Researcher: The target is coiled-coil-helix-coiled-coil-helix domain-containing protein 7 from Pancrustacea, or possibly one domain of it: MPRNQNAEQDNPCLKEQELSFKCLNKNNFDRDKCEIYFANYNNCKEFWNKVKTERRAKGIAPYLPPLEERDGIKAEYMKGKPQQS

The starting binder is a nanobody: QVQLQESGGGLVQAGGSLRLSCTTSGRTSSIHVMSWFRQAPGEEREFVGAIVLEIDTTYYADSVKGRFTISRDNAKNTFYLQMNSLKTEDTAVYYCAASRGLIFIDRPGNYDYWGQGTQVTVSS

Predicted starting complex, target first:
Amino acid sequence: MPRNQNAEQDNPCLKEQELSFKCLNKNNFDRDKCEIYFANYNNCKEFWNKVKTERRAKGIAPYLPPLEERDGIKAEYMKGKPQQS
Amino acid sequence: QVQLQESGGGLVQAGGSLRLSCTTSGRTSSIHVMSWFRQAPGEEREFVGAIVLEIDTTYYADSVKGRFTISRDNAKNTFYLQMNSLKTEDTAVYYCAASRGLIFIDRPGNYDYWGQGTQVTVSS
């Protein structure tokens, strides 16, 4: 699926949101089957909100990092992430 | 408890095609994402593409979009990467990976299980 750069600039969780919708559509809107996708979308939103809050506190604009910086920020998070069950 | 085995690598001329296979075995019921990564010498592992199994949705890195296609054959527990219009910069070891999670599916850190890798060499 090609990336929509304008949508991604404003919504760093666009892919996670799309996964949640695709799960619901595939499963006749049975929410119980899609809980892991909802949790994933919520975790994505919390992560980027934390990043924006930290950058705002340091005075680093733009507070939502530009597209080209996001892969590095995600990579740093994945190094320090505790093992999830 | 999940085993992944790649095959189909080799030497191919630029502009040619190659299909990689990844056979899965073991306890696969908790796997949500299958992906291909590649690594050239001296470089970090690079995302190539993924399929989210329950919803049959594929994603590709920009560098391979339009040239590479992910598919699967559930009856054979096999996951494929069809590579067309190959370029010398596609030369790498290709890895099949599987994840129980959905967090940043383009990052290697999401993936719990990895194959041994298969070499693809594209000559000019």

Where does it sit?

Modeller: Against the target's helices. The binder's CDR2 covers target Lys15, Leu19, Lys22, Cys23, Lys26 and Tyr37, while CDR1 touches Ile36. CDR3 reaches from Ile36 and Asn40 across Phe47 to Lys74 and Met78. Numbering is sequential along each chain and follows no antibody scheme. The structures are computed, so every effect on binding is a prediction rather than a measurement.

Researcher: What does F104M do in the binder's CDR3?

Modeller: The modelled interface deteriorates sharply. Phe104 nestles among target Phe47, Lys74, Tyr77 and Met78, and with methionine the binder cannot be placed reliably. A flexible chain probably fills that hydrophobic site less well than a flat ring.

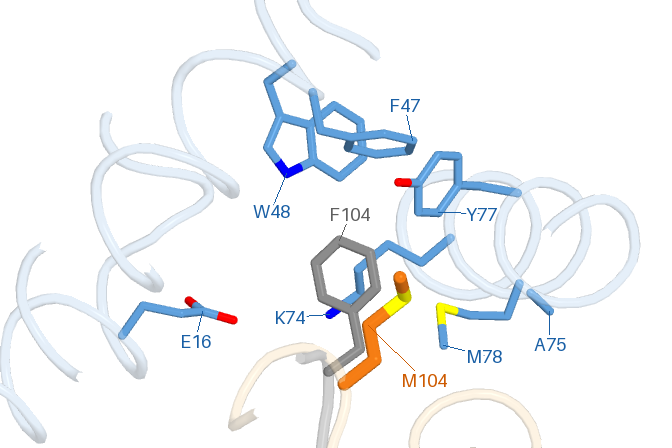
F104M beside target Phe47, Tyr77 and Met78, with the old side chain gray, the new one orange and target residues blue. Each close-up shows one of several predicted models, with close polar atoms joined by dashes; the description keeps to bonds found in a majority of the models.

Researcher: And R100N, in the same loop?

Modeller: It ranks about level with the start, which remains our reference. Neither arginine nor asparagine keeps a consistent contact with the target, which may be why losing the charge matters little.

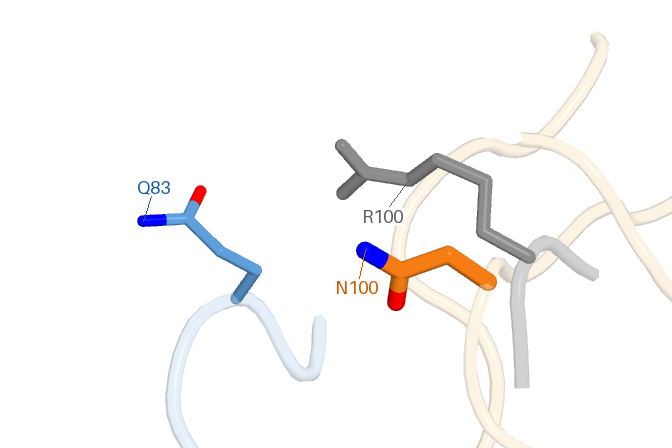
R100N with target Gln83.

Researcher: How does L102Y fare, two residues along?

Modeller: It ranks far lower. Leu102 lies against target Ile36, Tyr37 and Asn40, and its backbone hydrogen-bonds to Asn40. Tyrosine yields no dependable pose, perhaps because its larger ring keeps the loop from seating.

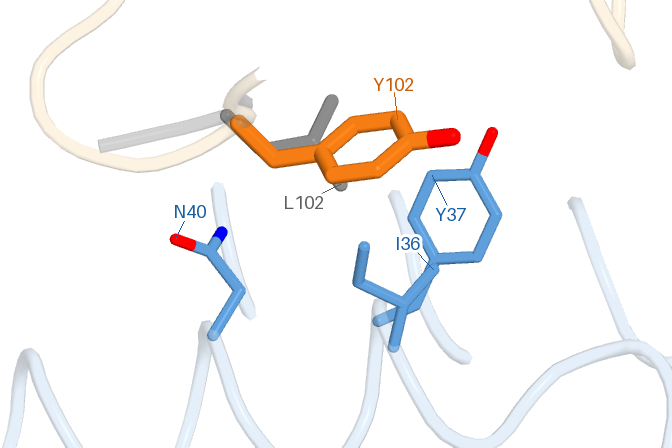
L102Y with target Ile36, Tyr37 and Asn40.

Researcher: What about I55V in CDR2?

Modeller: The modelled interface improves, and this design becomes the reference. Ile55 touches target Leu19, Lys22, Cys23 and Lys26, whereas valine keeps only Lys22 and Cys23. Those contacts alone do not explain the gain, though a branched side chain one carbon smaller may fit more comfortably.

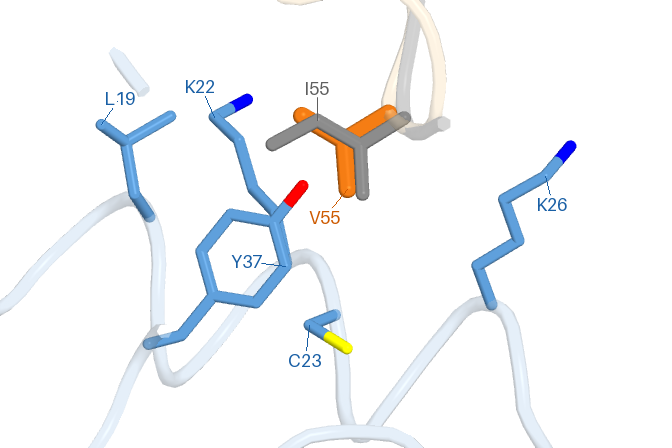
I55V with target Leu19, Lys22, Cys23 and Lys26.

Researcher: Suppose T57Q is added nearby.

Modeller: That ranks lower, so threonine stays. Thr57 rests on target Lys22, and glutamine adds a hydrogen bond to it and contact with Leu19. The extra contacts leave the decline unexplained, although pinning down a longer, flexible side chain can carry a cost.

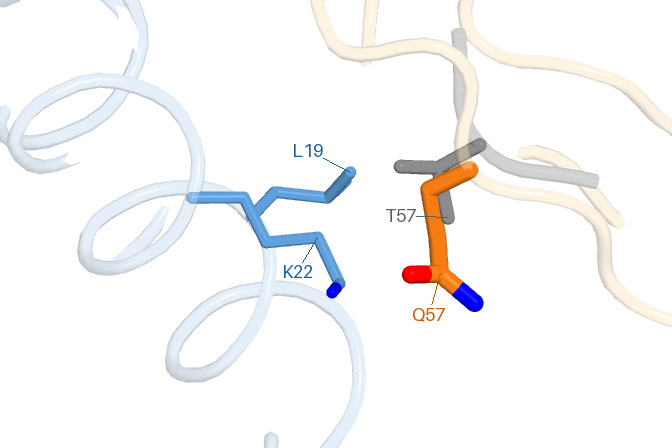
T57Q with target Leu19 and Lys22.

Researcher: What does F104M do with Val55 in place?

Modeller: It again ranks far lower. The ring meets target Phe47, Lys74 and Met78 in this reference, and methionine leaves the binder's placement uncertain. The preference for phenylalanine holds with either residue at 55.

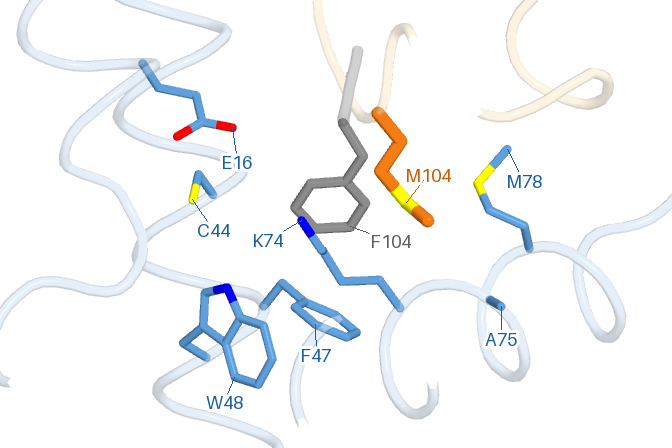
F104M with target Phe47, Lys74 and Met78.

Researcher: What happens with Y59G in CDR2?

Modeller: The modelled interface deteriorates badly. Tyr59 lies across target Lys15 and Leu19, and no reliable arrangement emerges with glycine. Both the missing ring and a looser backbone could contribute.

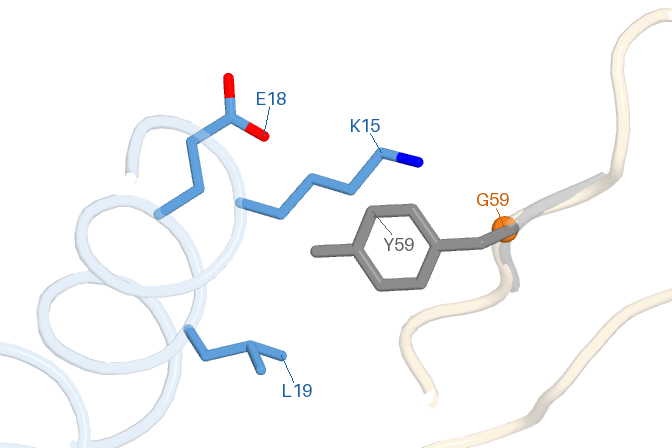
Y59G with target Lys15, Glu18 and Leu19.

Researcher: And Y59A?

Modeller: It also ranks far lower, without a trustworthy pose. Alanine restrains the backbone more than glycine does, so flexibility alone is an unlikely cause. More probably, a methyl group cannot cover target Lys15 and Leu19 as tyrosine does.

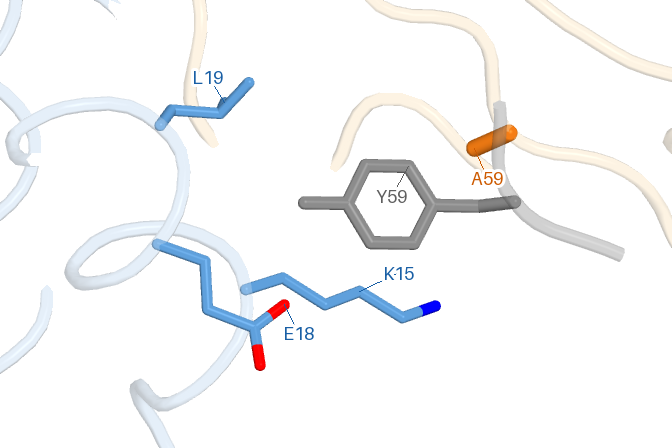
Y59A with target Lys15, Glu18 and Leu19.

Researcher: How does V55Y compare with the reference?

Modeller: It ranks much lower. Val55 fits against target Lys22 and Cys23, while the tyrosine design has no well-defined placement. Since valine also outranks isoleucine, space beside this helix appears limited.

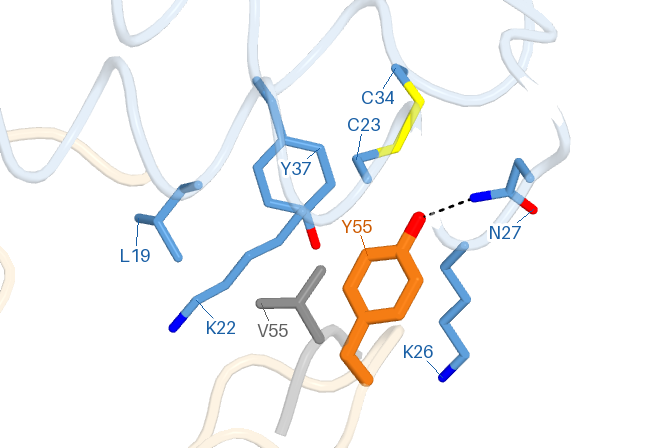
V55Y with target Lys22, Cys23, Lys26 and Tyr37.

Researcher: What about H32P in CDR1?

Modeller: The modelled interface deteriorates markedly. His32 leans on target Ile36, which proline only grazes. Binder Ile103 gains a backbone hydrogen bond to target Asn40, but that does not compensate. Besides offering less reach, proline may distort CDR1.

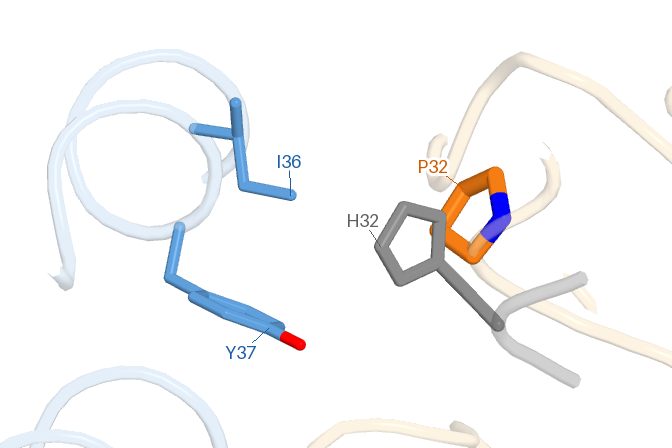
H32P with target Ile36 and Tyr37.

Researcher: Back in CDR3, what does L102W give?

Modeller: A far lower rank. Leucine's fit against target Ile36, Tyr37 and Asn40 gives way to an uncertain pose. As with tyrosine, the likely problem is a bulky ring where the backbone comes close enough to hydrogen-bond to Asn40.

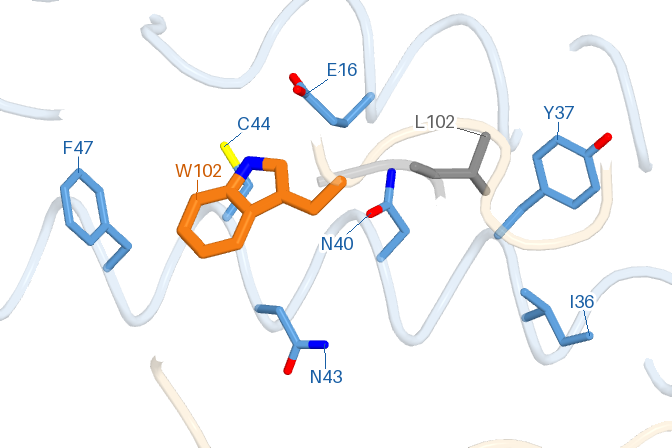
L102W with target Ile36, Tyr37, Asn40 and Phe47.

Researcher: And F104E?

Modeller: This design ranks far lower and cannot be positioned with confidence. The mutation removes the ring from target Phe47, Lys74 and Met78. Burying a carboxylate in these largely nonpolar surroundings is probably costly, even with a lysine nearby.

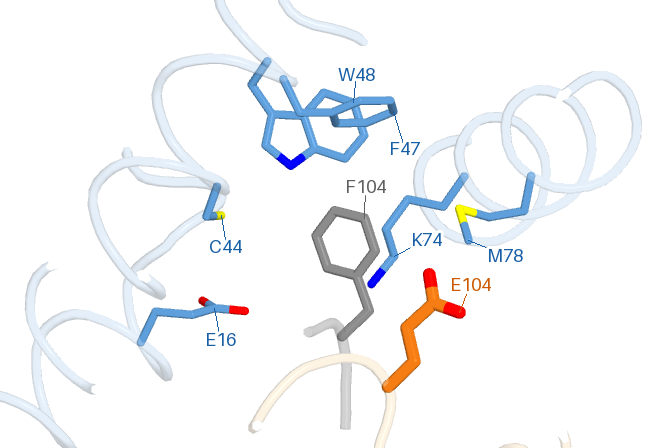
F104E with target Phe47, Trp48, Lys74 and Met78.

Researcher: What does R107I do, further along CDR3?

Modeller: The modelled interface improves, so R107I joins I55V in the reference. Arg107 contacts target Lys74 and Ala75, and isoleucine extends that patch to Asp71 and Met78. Binder Ile103 also gains a backbone hydrogen bond to target Asn40. A nonpolar side chain plausibly suits the alanine and methionine of this helix, and it removes a positive charge beside Lys74.

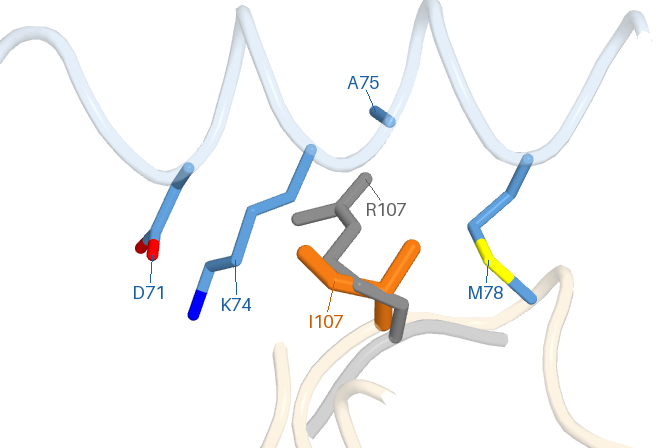
R107I with target Asp71, Lys74, Ala75 and Met78.

Researcher: How does F104L fare on that background?

Modeller: It ranks far lower. Phe104 sits among target Phe47, Lys74, Tyr77 and Met78, and leucine gives no credible pose. Taken with methionine, this suggests that being hydrophobic is insufficient and that the ring's size and shape matter.

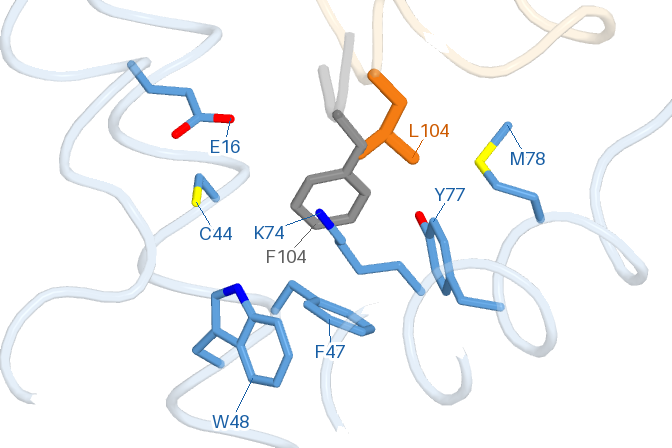
F104L with target Phe47, Lys74, Tyr77 and Met78.

Researcher: What about H32K in CDR1?

Modeller: It ranks higher and is carried into the reference. Lysine touches target Ile36 as histidine does, so the visible gains lie in CDR2. Binder Glu54 adds a backbone hydrogen bond to target Lys26 and packing against Tyr37, while binder Thr57 reaches target Leu19. The benefit may be indirect, through a small shift in how the loops sit.

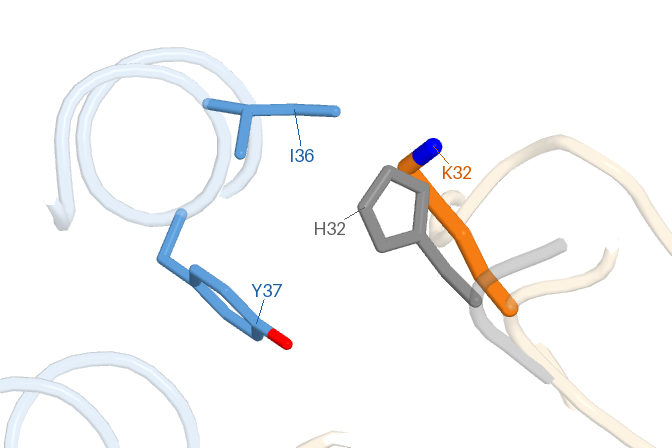
H32K with target Ile36 and Tyr37.

Researcher: And E54Q in CDR2?

Modeller: The rank is essentially unchanged, and the reference keeps Glu54. Glutamine retains the hydrogen bond and packing with target Tyr37 but loses the backbone bond to Lys26. Elsewhere, binder Arg100 and Ile103 meet target Gln84 and Lys81 respectively, and binder Lys65 nears the similarly charged target Arg3. The negative charge at 54 seems dispensable.

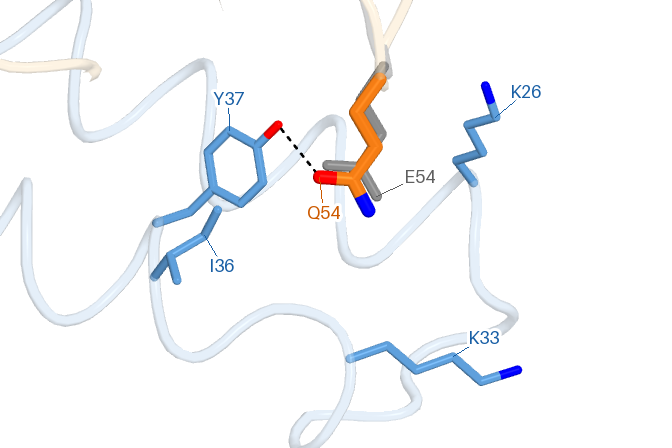
E54Q with target Lys26, Lys33, Ile36 and Tyr37.

Researcher: What happens with I103E in CDR3?

Modeller: The modelled interface improves, making this design the reference. Ile103 touches only target Met78. Glutamate keeps that contact, hydrogen-bonds to Tyr77 and lies against Lys81, forming a salt bridge with it. Its carbon stem apparently preserves the packing while its charged tip finds partners that isoleucine cannot use.

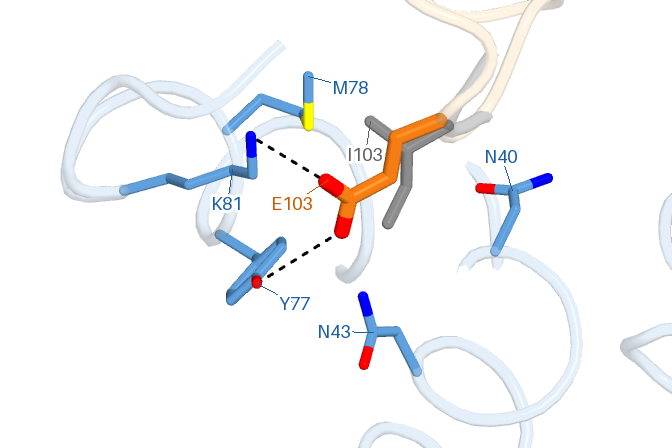
I103E with target Tyr77, Met78 and Lys81.

Researcher: How does V52Y fare in CDR2?

Modeller: It ranks much lower. Both side chains touch target Leu19, but binder Leu102 loses its backbone bond to target Asn40, and binder Glu103 loses its hold on target Tyr77 and Met78. New contacts from binder Val55 to target Tyr37 and binder Asn110 to target Met78 do not make up for this. The larger ring may tilt the binder and unsettle CDR3.

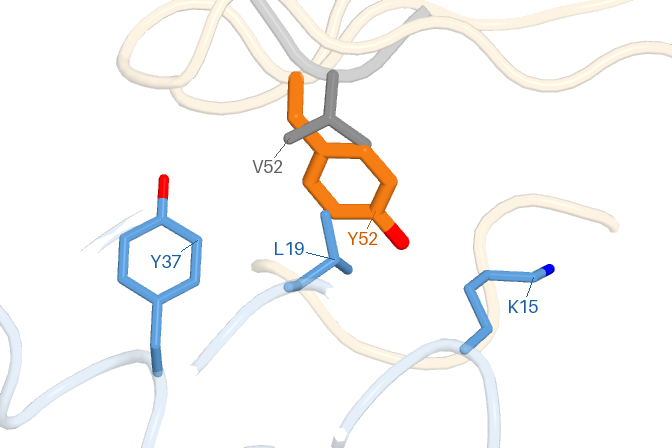
V52Y with target Lys15, Leu19 and Tyr37.

Researcher: And V55D?

Modeller: The modelled interface deteriorates, so valine stays. Aspartate leaves target Lys22 and Cys23, instead touching and hydrogen-bonding to Tyr37, with a backbone bond to Lys26. Its neighbours rearrange too: binder Val52 moves from target Leu19 to Tyr37, and binder Thr57 bonds to that tyrosine. Binder Glu54 trades its bond with target Tyr37 for contact with Ile36, which binder Lys32 releases. A charge seems poorly suited to the small patch that valine covers.

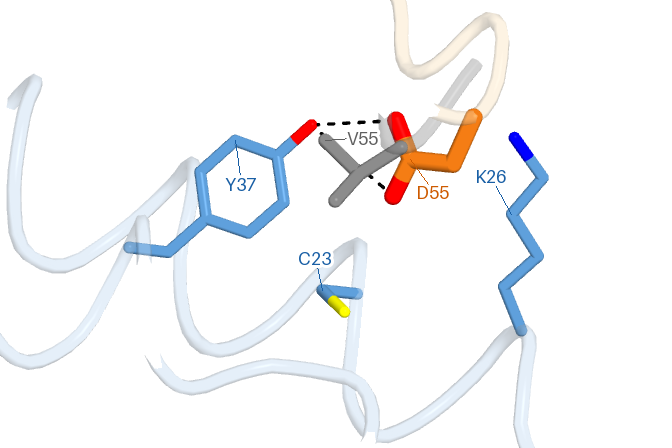
V55D with target Cys23, Lys26 and Tyr37, the old binder laid onto the new pose.

Researcher: Which design ranks highest overall?

Modeller: H32K+I55V+I103E+R107I, which ranks far above the start and has a confidently predicted interface: QVQLQESGGGLVQAGGSLRLSCTTSGRTSSIKVMSWFRQAPGEEREFVGAIVLEVDTTYYADSVKGRFTISRDNAKNTFYLQMNSLKTEDTAVYYCAASRGLEFIDIPGNYDYWGQGTQVTVSS

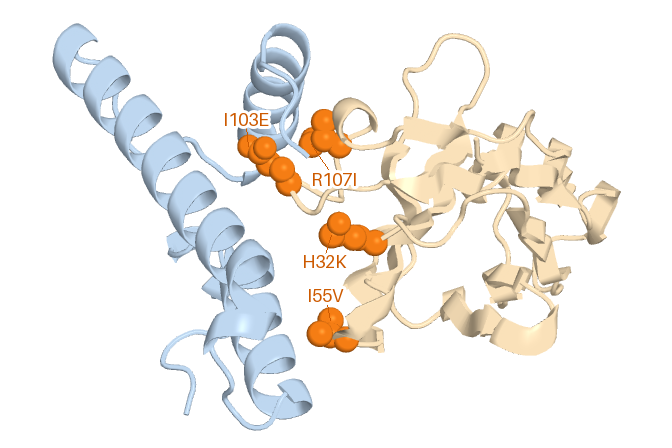
The whole final complex, with the target pale blue, the binder pale orange and side chains that differ from the start as orange spheres.

Researcher: So what does this target want from a binder?

Modeller: The predictions favor a core of Phe104 against target Phe47, Tyr77 and Met78, Leu102 with its backbone bonded to target Asn40, and Tyr59 over target Lys15 and Leu19. In the top design, Tyr59 also hydrogen-bonds to target Glu18.

Around that core, they favor compact valines at binder positions 52 and 55, lysine at 32, nonpolar isoleucine at 107, and glutamate at 103 to pair with target Lys81. Threonine outranks glutamine at 57, while 54 accepts glutamate or glutamine and 100 accepts arginine or asparagine.

They disfavor large rings at 52, 55 and 102, tiny residues at 59, proline at 32 and acids at 55 or 104. At 104, even hydrophobic leucine and methionine are predicted to be poor substitutes for the aromatic ring.